Q: The target is a PARP catalytic domain-containing protein from Vitrella brassicaformis: MIAYHQTDEKSAKNIYHRGVDISLCQPYIAGKGFYTTSREDYTHHKAHNRGFMVKLGLRLGRARIFDEDGRGRARARGPLNEPLDGERLKAMGYDSVIVAYTNFLEYIIYEGARAVPLDWYPYPRQRH

The starting nanobody, numbered sequentially rather than by an antibody scheme, is: QVQLQESGGGSVQAGGSLRLSCVASGSIFSILISDWYRQAPGKQRELVAGINSLGNIDYGDFVKGRFTISRDNAKNTVYLQMDSLKPEDTAVYYCAALIRTRSGTYGDYWGHGTQVTVSS

In silico complex, binder last:
Amino acid sequence: MIAYHQTDEKSAKNIYHRGVDISLCQPYIAGKGFYTTSREDYTHHKAHNRGFMVKLGLRLGRARIFDEDGRGRARARGPLNEPLDGERLKAMGYDSVIVAYTNFLEYIIYEGARAVPLDWYPYPRQRH
Amino acid sequence: QVQLQESGGGSVQAGGSLRLSCVASGSIFSILISDWYRQAPGKQRELVAGINSLGNIDYGDFVKGRFTISRDNAKNTVYLQMDSLKPEDTAVYYCAALIRTRSGTYGDYWGHGTQVTVSS
């Protein structure tokens, strides 16, 4: 499937030329992984760094799907209402996470080979 | 129009080796990601190995250095070398790929599977 990741210029260039390196990723609601969106225009709200878009092809494998928790903010939860993490997902036999928002999907991968960079460009796109 | 075909499966004694191949044919511009999955009876399908066009590789935790994924871009072929095989590796093995077609579309394709049987 096609996915989008907004970040700074240096990181976008590195991802485009070298691929995704999970060791460089920060932990968020679904743990330490590479966070993407189904739609280019919804990266802006979710991005921690901005200025460049990376368009990627993804193979999610077996995805665990979560819905938004009703407070306008999605949370992945374990069996005891604890935050979900990538290690716990792997132990349960899942390869990736999908968080379903009203207007877009968020895809999280935990292995860099599941992504292939297809393009990178300034975002918002320049008119020239 | 794009097809994936596995080969190289069969029966082997524990501790033995097999080499699986997956050949892609049809309207292929580029193979972007190639994976091997396996499914044993009564179990869920699981990732064995994945490789992308940049050469990034990942393995399932159960592999523990016993298997090696590789690709030959000139032949549109991905390989899985399986060494130190165990009875627990008995499964149907599937190749899957994300492929850009010559028309410029992206698609997910699956092979038919090949049986691997490892006896004690």

A: All structures and outcomes here are computed predictions, not measurements.

Q: Would the nanobody edits p.Leu32Phe, p.Ser53Val and p.Asp108Asn together tighten or loosen its grip on the target?

A: Loosen it greatly, the prediction says. Binder Leu32 rests against target Val116 and Leu118, binder Ser53 grazes that valine, and binder Asp108 forms a salt bridge with target Arg59. The variant has no reliable pose. Losing the charge may matter, but no edit can be singled out.

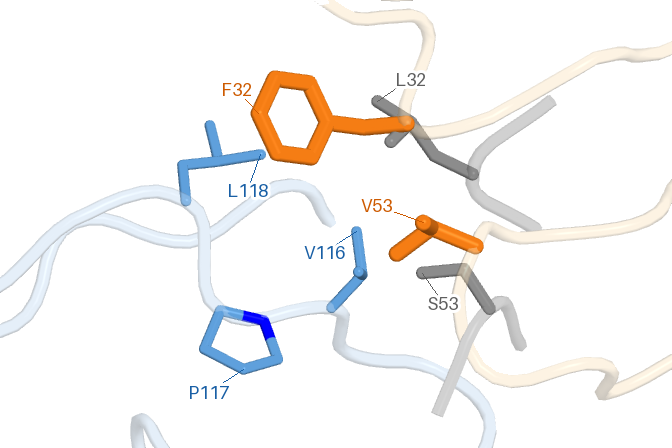
Edits p.Leu32Phe and p.Ser53Val near target Val116, Pro117 and Leu118, with old side chains gray, new ones orange and target residues blue. Only one of the repeated predictions is pictured each time, with dashes for its possible hydrogen bonds; the discussion ignores those that don't recur across predictions.

Q: Before I put p.Phe29Tyr on the order sheet, does it hurt binding?

A: No, it's predicted to be essentially neutral. Neither ring at this CDR1 position touches the target consistently, so the starting design remains the current lead.

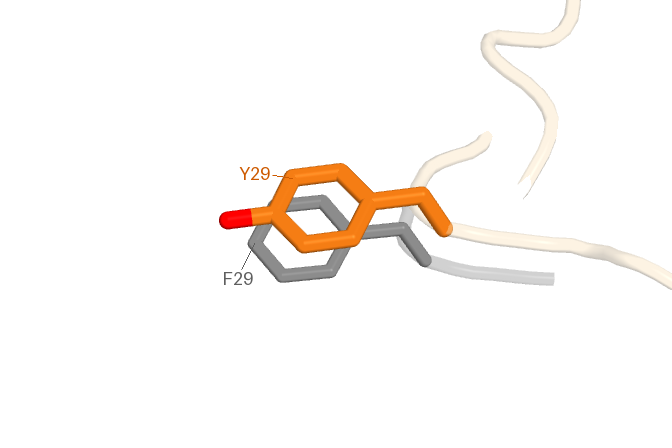
Edit p.Phe29Tyr, with no target residue close enough to draw.

Q: Say whether p.Ser34Ala hurts or helps binding.

A: It helps in the model, and this variant becomes the current lead. Neither serine nor alanine makes a steady target contact from this CDR1 position, so the contacts don't explain the gain.

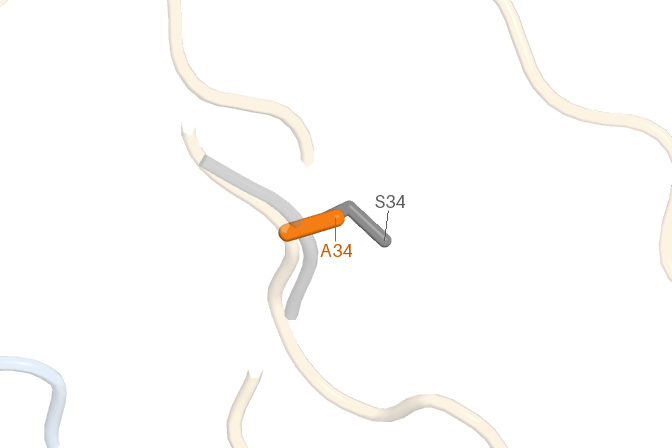
Edit p.Ser34Ala, with no target residue within drawing range.

Q: Say whether p.Asp108Pro raises binding.

A: It doesn't; predicted binding falls sharply. Proline cannot replace the salt bridge from CDR3 to target Arg59, and it also constrains the backbone. Either could explain why no dependable pose emerges.

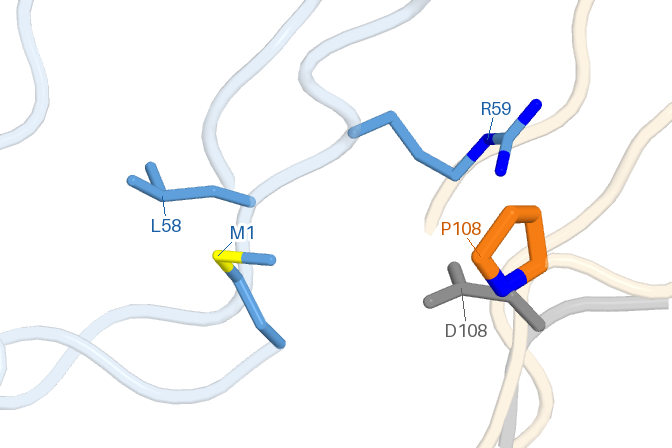
Edit p.Asp108Pro, laid onto the earlier pose beside target Met1, Leu58 and Arg59.

Q: True or false: p.Leu32Arg strengthens binding.

A: False; modelled binding gets much weaker. This CDR1 leucine lies against target Val116 and Leu118, a greasy patch probably ill suited to a charged side chain. The variant cannot be placed with confidence.

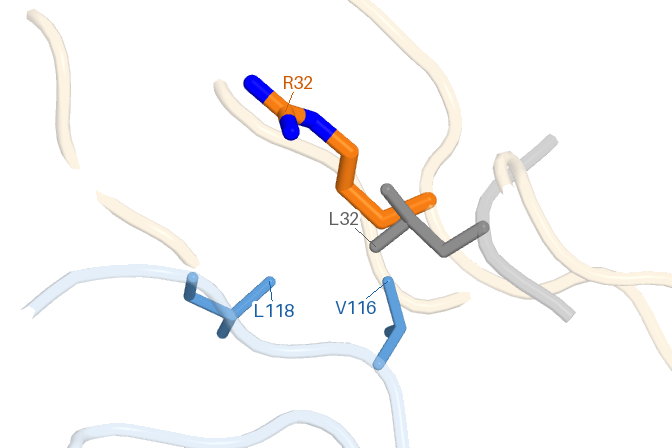
Edit p.Leu32Arg beside target Val116 and Leu118.

Q: Would p.Ile57Phe with p.Thr101Leu tighten or loosen the grip?

A: Tighten it, by prediction, and both join the current lead. Binder residue 57 only brushes target Ala113 before and after, while residue 101 has no steady contact. Elsewhere, binder Tyr37 and Leu47 gain packing against target Gly61 and Asp95 respectively, and binder Asp58 gains a salt bridge to target Arg114. That arginine loses its contacts with binder Ile33 and Tyr37, and binder Asn56 loses a hydrogen bond to target Arg18's backbone. The benefit may be indirect, and neither edit alone can claim it.

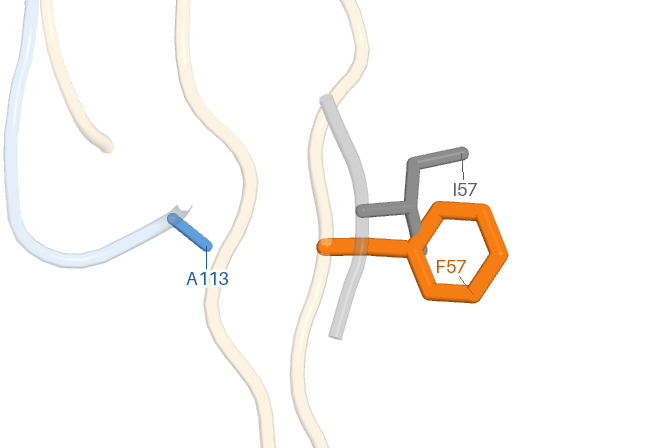
Edit p.Ile57Phe near target Ala113.

Q: Before I order p.Asp108Gly, does it hurt binding?

A: Yes, predicted binding suffers badly, with no trustworthy pose. In the current lead, Asp108 pairs with target Arg59 and hydrogen-bonds to target Met1's backbone. Glycine has no side chain to offer either partner, which likely accounts for the drop.

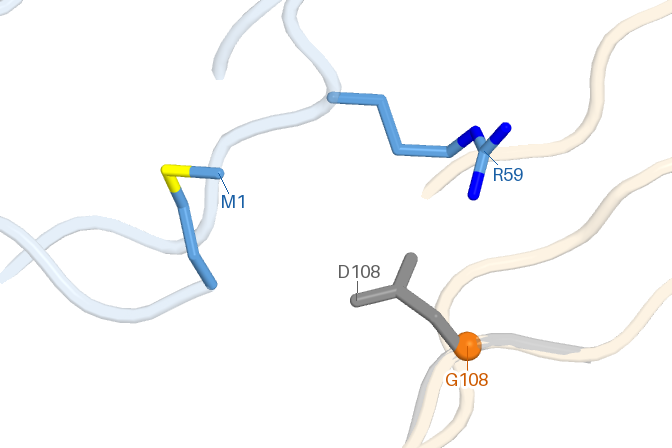
Edit p.Asp108Gly, overlaid on the earlier pose with target Met1 and Arg59.

Q: Does p.Ile33Leu hurt or help binding?

A: Neither, in the model, so the current lead keeps isoleucine. Both isomers nestle against target Leu58, Arg59, Ala115 and Val116. Leucine also reaches target Arg114, while binder Leu32 loses target Val116, which looks like an even trade.

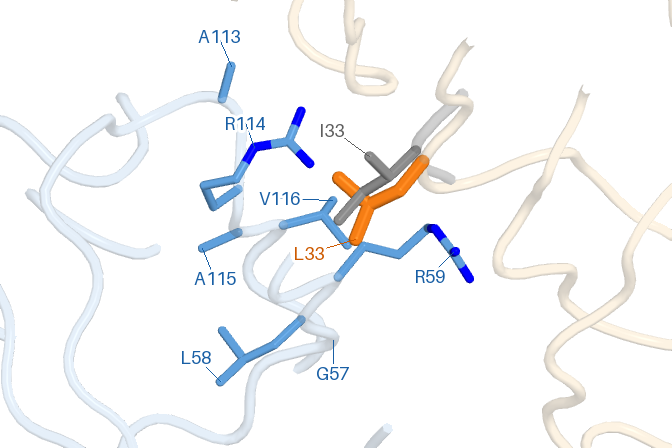
Edit p.Ile33Leu among target Leu58, Arg59, Arg114, Ala115 and Val116.

Q: Say whether p.Asn56Asp with p.Leu98Asn raises binding.

A: It doesn't; computed binding drops steeply, and the pose is uncertain. Binder Asn56 lies against target Ala113, and binder Leu98 against target Gly57 and Arg59. Adding charge at one packing site and polarity at the other could each be costly.

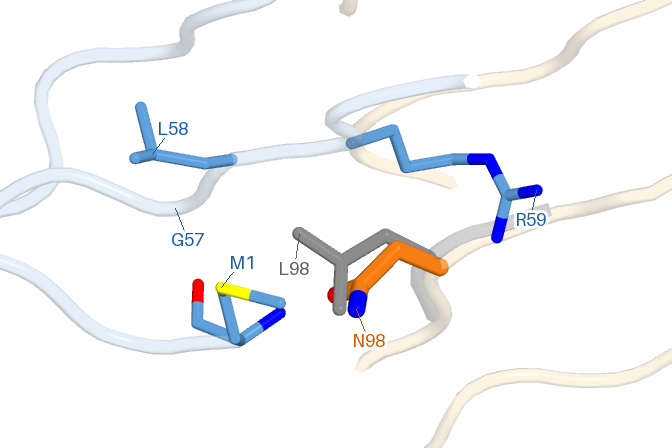
Edit p.Leu98Asn, laid onto the earlier pose near target Gly57 and Arg59.

Q: True or false: combining p.Leu32Val, p.Asp35Tyr and p.Leu98Ile strengthens binding.

A: False; binding is expected to be far weaker. Binder Asp35 forms salt bridges with target Arg59 and Arg114, which tyrosine cannot do, and both leucines give way to side chains branched nearer the backbone, which may pack differently. No credible pose emerges, and the edits' effects can't be separated.

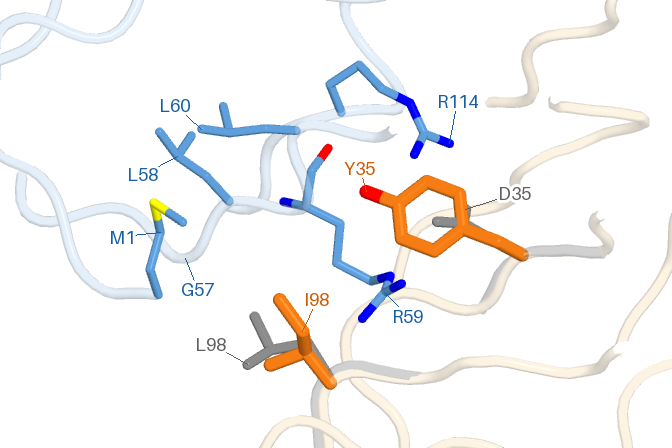
Edits p.Leu98Ile and p.Asp35Tyr, overlaid on the earlier pose with target Gly57, Arg59 and Arg114.

Q: Would p.Phe29Tyr, p.Asn56Met and p.Leu98Phe together tighten or loosen the grip?

A: Tighten it, the model says, and all three enter the current lead. Binder Phe98 keeps leucine's contacts with target Gly57 and Arg59 and adds target Met1, Ile2, Val116 and Leu118, a hydrophobic surface that suits an aromatic ring. Binder Met56 keeps target Ala113 and adds target Gly19 and Gly112, while binder Tyr29 still makes no steady contact. Binder Asn52 also gains packing on target Ala113, and binder Gln44 trades its hydrogen bond to target Arg62 for packing. Broader nonpolar contact plausibly explains the gain, though neither Phe98 nor Met56 is tested alone.

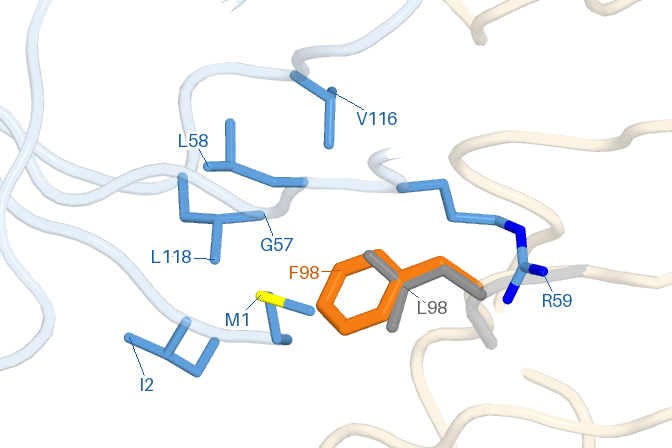
Edit p.Leu98Phe among target Met1, Ile2, Gly57, Arg59, Val116 and Leu118.

Q: Before p.Asp35Arg goes on the order sheet, does it hurt binding?

A: Yes, modelled binding suffers severely. The edit puts a positive charge where an acid pairs with target Arg59 and Arg114. Attraction presumably turns into repulsion, and no convincing pose remains.

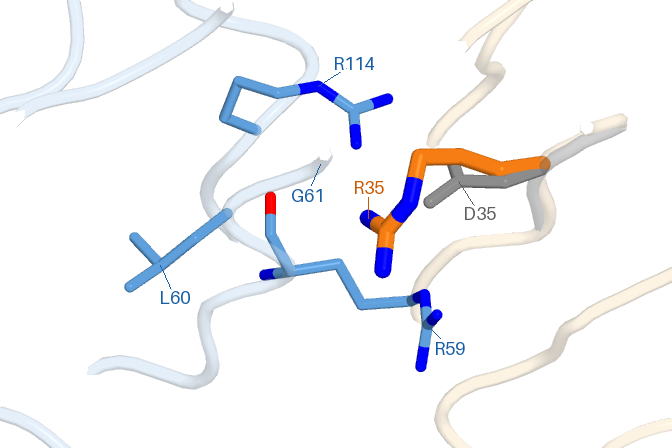
Edit p.Asp35Arg, laid onto the earlier pose beside target Arg59 and Arg114.

Q: Say whether p.Gly50Ala with p.Tyr59Lys hurts or helps.

A: Neither, by prediction, so the current lead stands. Binder Ala50 packs against target Arg114 and binder Asp35 gains packing on target Arg59, while binder residue 59 loses its faint touch on target Lys90. Binder Asp58 loses its contacts with target Ala113 and Arg114 and sits near the like charge of target Glu111. Gains and losses seem to cancel.

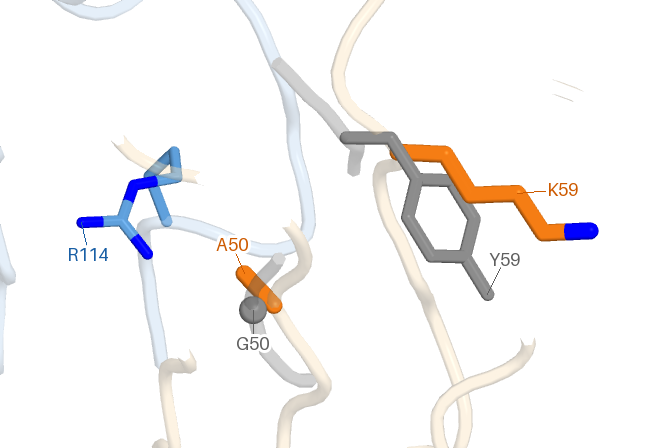
Edits p.Gly50Ala and p.Tyr59Lys, shown with target Arg114.

Q: Does p.Ile33Gln with p.Asp108Glu raise binding?

A: It doesn't; predicted binding is far lower. The pose shifts, and neither new side chain holds a steady contact, whereas both old ones engage target Arg59. Binder Asp35 also loses its salt bridge to target Arg114, and binder Tyr37 and Gln44 lose their packing. Keeping the negative charge at 108 is not enough in this combination.

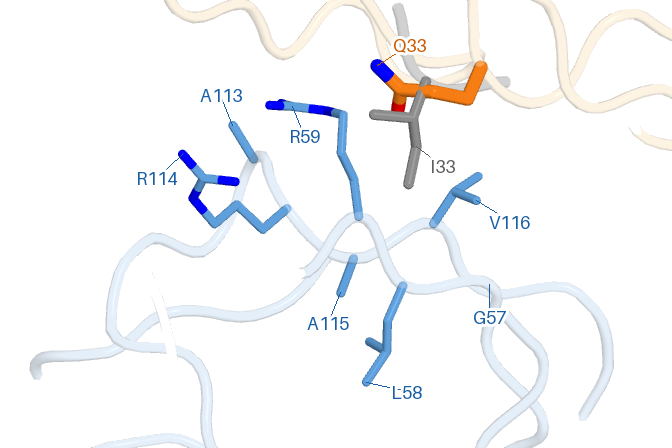
Edit p.Ile33Gln near target Leu58, Arg59, Ala115 and Val116.

Q: True or false: p.Ile33Phe strengthens binding.

A: False; computed binding gets much weaker. The ring keeps isoleucine's contacts and adds target Gly57 and Arg114. However, binder framework residues Tyr37, Gln44 and Leu47 lose their packing on target Gly61, Arg62 and Asp95, although Gln44 regains its hydrogen bond. The extra bulk may lever the framework away, so more contact at one position need not mean a better interface.

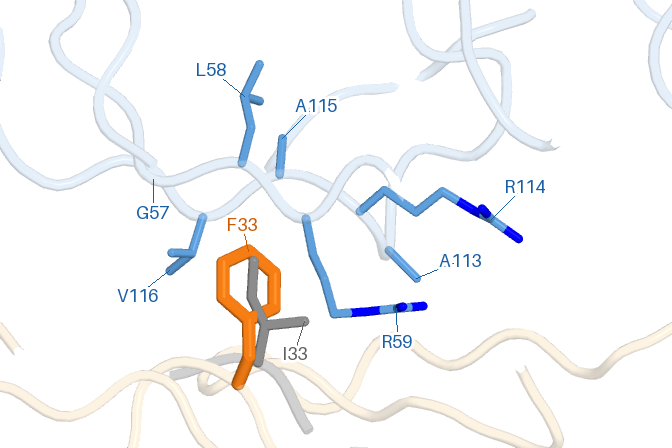
Edit p.Ile33Phe among target Gly57, Leu58, Arg59, Arg114 and Val116.

Q: Would p.Tyr59Trp with p.Phe98Tyr tighten or loosen the grip?

A: Loosen it considerably, in the model, leaving no reliable pose. Binder Tyr59 only skims target Lys90, whereas binder Phe98 sits against target Met1, Ile2, Val116 and Leu118. A hydroxyl on that nonpolar patch may be costly, though the bulky tryptophan could contribute too.

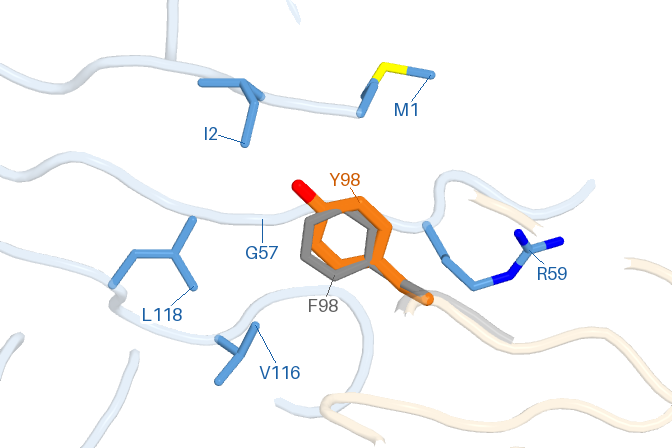
Edit p.Phe98Tyr, overlaid on the earlier pose with target Met1, Ile2, Val116 and Leu118.

Q: Before I order p.Tyr59Gln, p.Ala96Asp and p.Asp108Tyr together, do they hurt binding?

A: Yes, predicted binding suffers. Binder residue 59 still just grazes target Lys90. Binder Asp96 now supplies a salt bridge to target Arg59, while binder Tyr108 packs against target Met1 and Arg59 and hydrogen-bonds to the backbone of target Met1 and Leu58. Binder Phe98 loses target Met1, however, and binder Tyr106 loses target Ile2. The relocated acid may explain why this setback is milder than in other variants replacing Asp108.

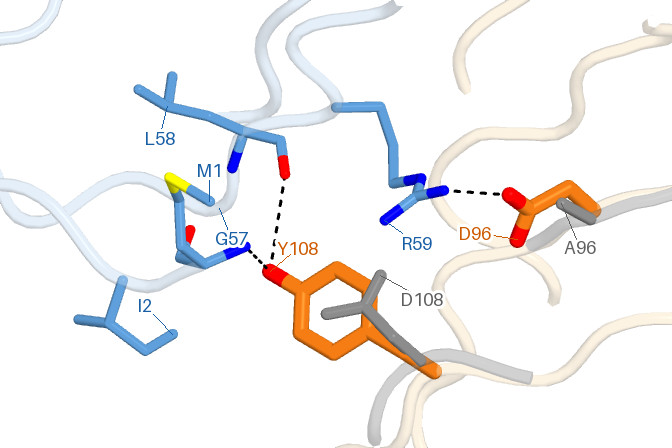
Edits p.Asp108Tyr and p.Ala96Asp near target Met1, Ile2, Leu58 and Arg59.

Q: Say whether p.Ile33Gln with p.Phe98Leu hurts or helps.

A: It hurts greatly, by prediction, and the variant cannot be placed confidently. Leucine probably gives up the ring's wider hydrophobic reach, while glutamine brings polarity against target Leu58, Ala115 and Val116. Earlier leads hold a pose with Leu98, which casts suspicion on Gln33, but that edit is never tested alone.

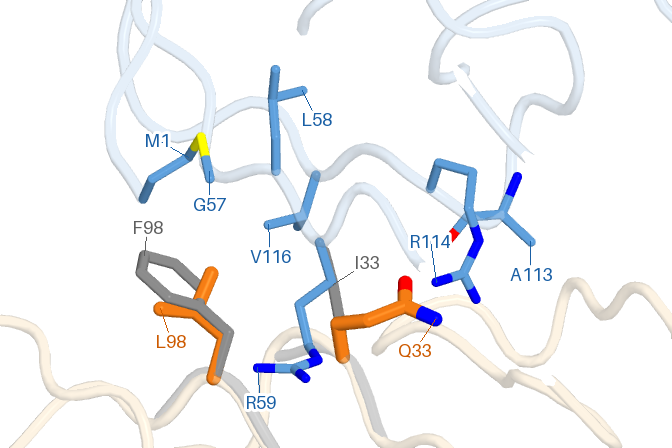
Edits p.Phe98Leu and p.Ile33Gln, laid onto the earlier pose near target Met1, Leu58, Arg59 and Val116.

Q: Which design comes out best overall?

A: The one carrying p.Phe29Tyr, p.Ser34Ala, p.Asn56Met, p.Ile57Phe, p.Leu98Phe and p.Thr101Leu. It has a confidently modelled interface and is predicted to bind far better than the start: QVQLQESGGGSVQAGGSLRLSCVASGSIYSILIADWYRQAPGKQRELVAGINSLGMFDYGDFVKGRFTISRDNAKNTVYLQMDSLKPEDTAVYYCAAFIRLRSGTYGDYWGHGTQVTVSS

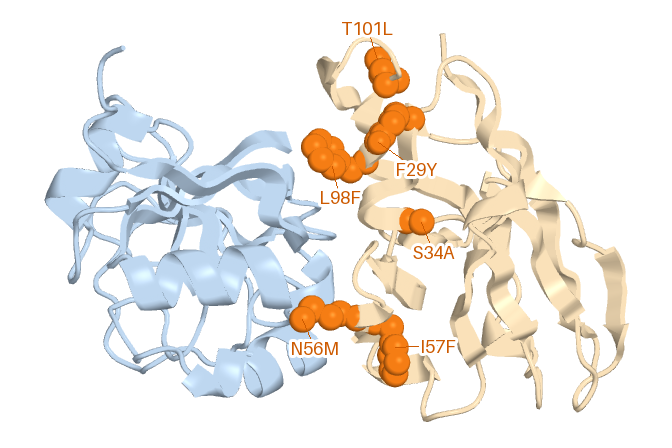
The whole final complex, with the target pale blue, the binder pale orange and side chains that differ from the start as orange spheres.

Q: What does this target want from a binder?

A: The predictions favor acids facing its arginines: binder Asp35 with target Arg59 and Arg114, binder Asp108 with target Arg59, and binder Asp58 with target Arg114, though that last bridge seems less essential.

They also favor well-fitted nonpolar side chains on the surface around target Val116 and Leu118. On the binder, that means leucine at 32, isoleucine or leucine at 33, and phenylalanine at 98, whose gain comes jointly with Tyr29 and with Met56 beside target Ala113. Binder Ala34 and the pair Phe57 and Leu101 are favored too, despite little direct contact.

They argue against reversing the charge at binder position 35, replacing Asp108, or putting arginine at 32 or phenylalanine at 33. Polar groups at 33 and 98 also look unfavorable, though that evidence comes only from combined edits.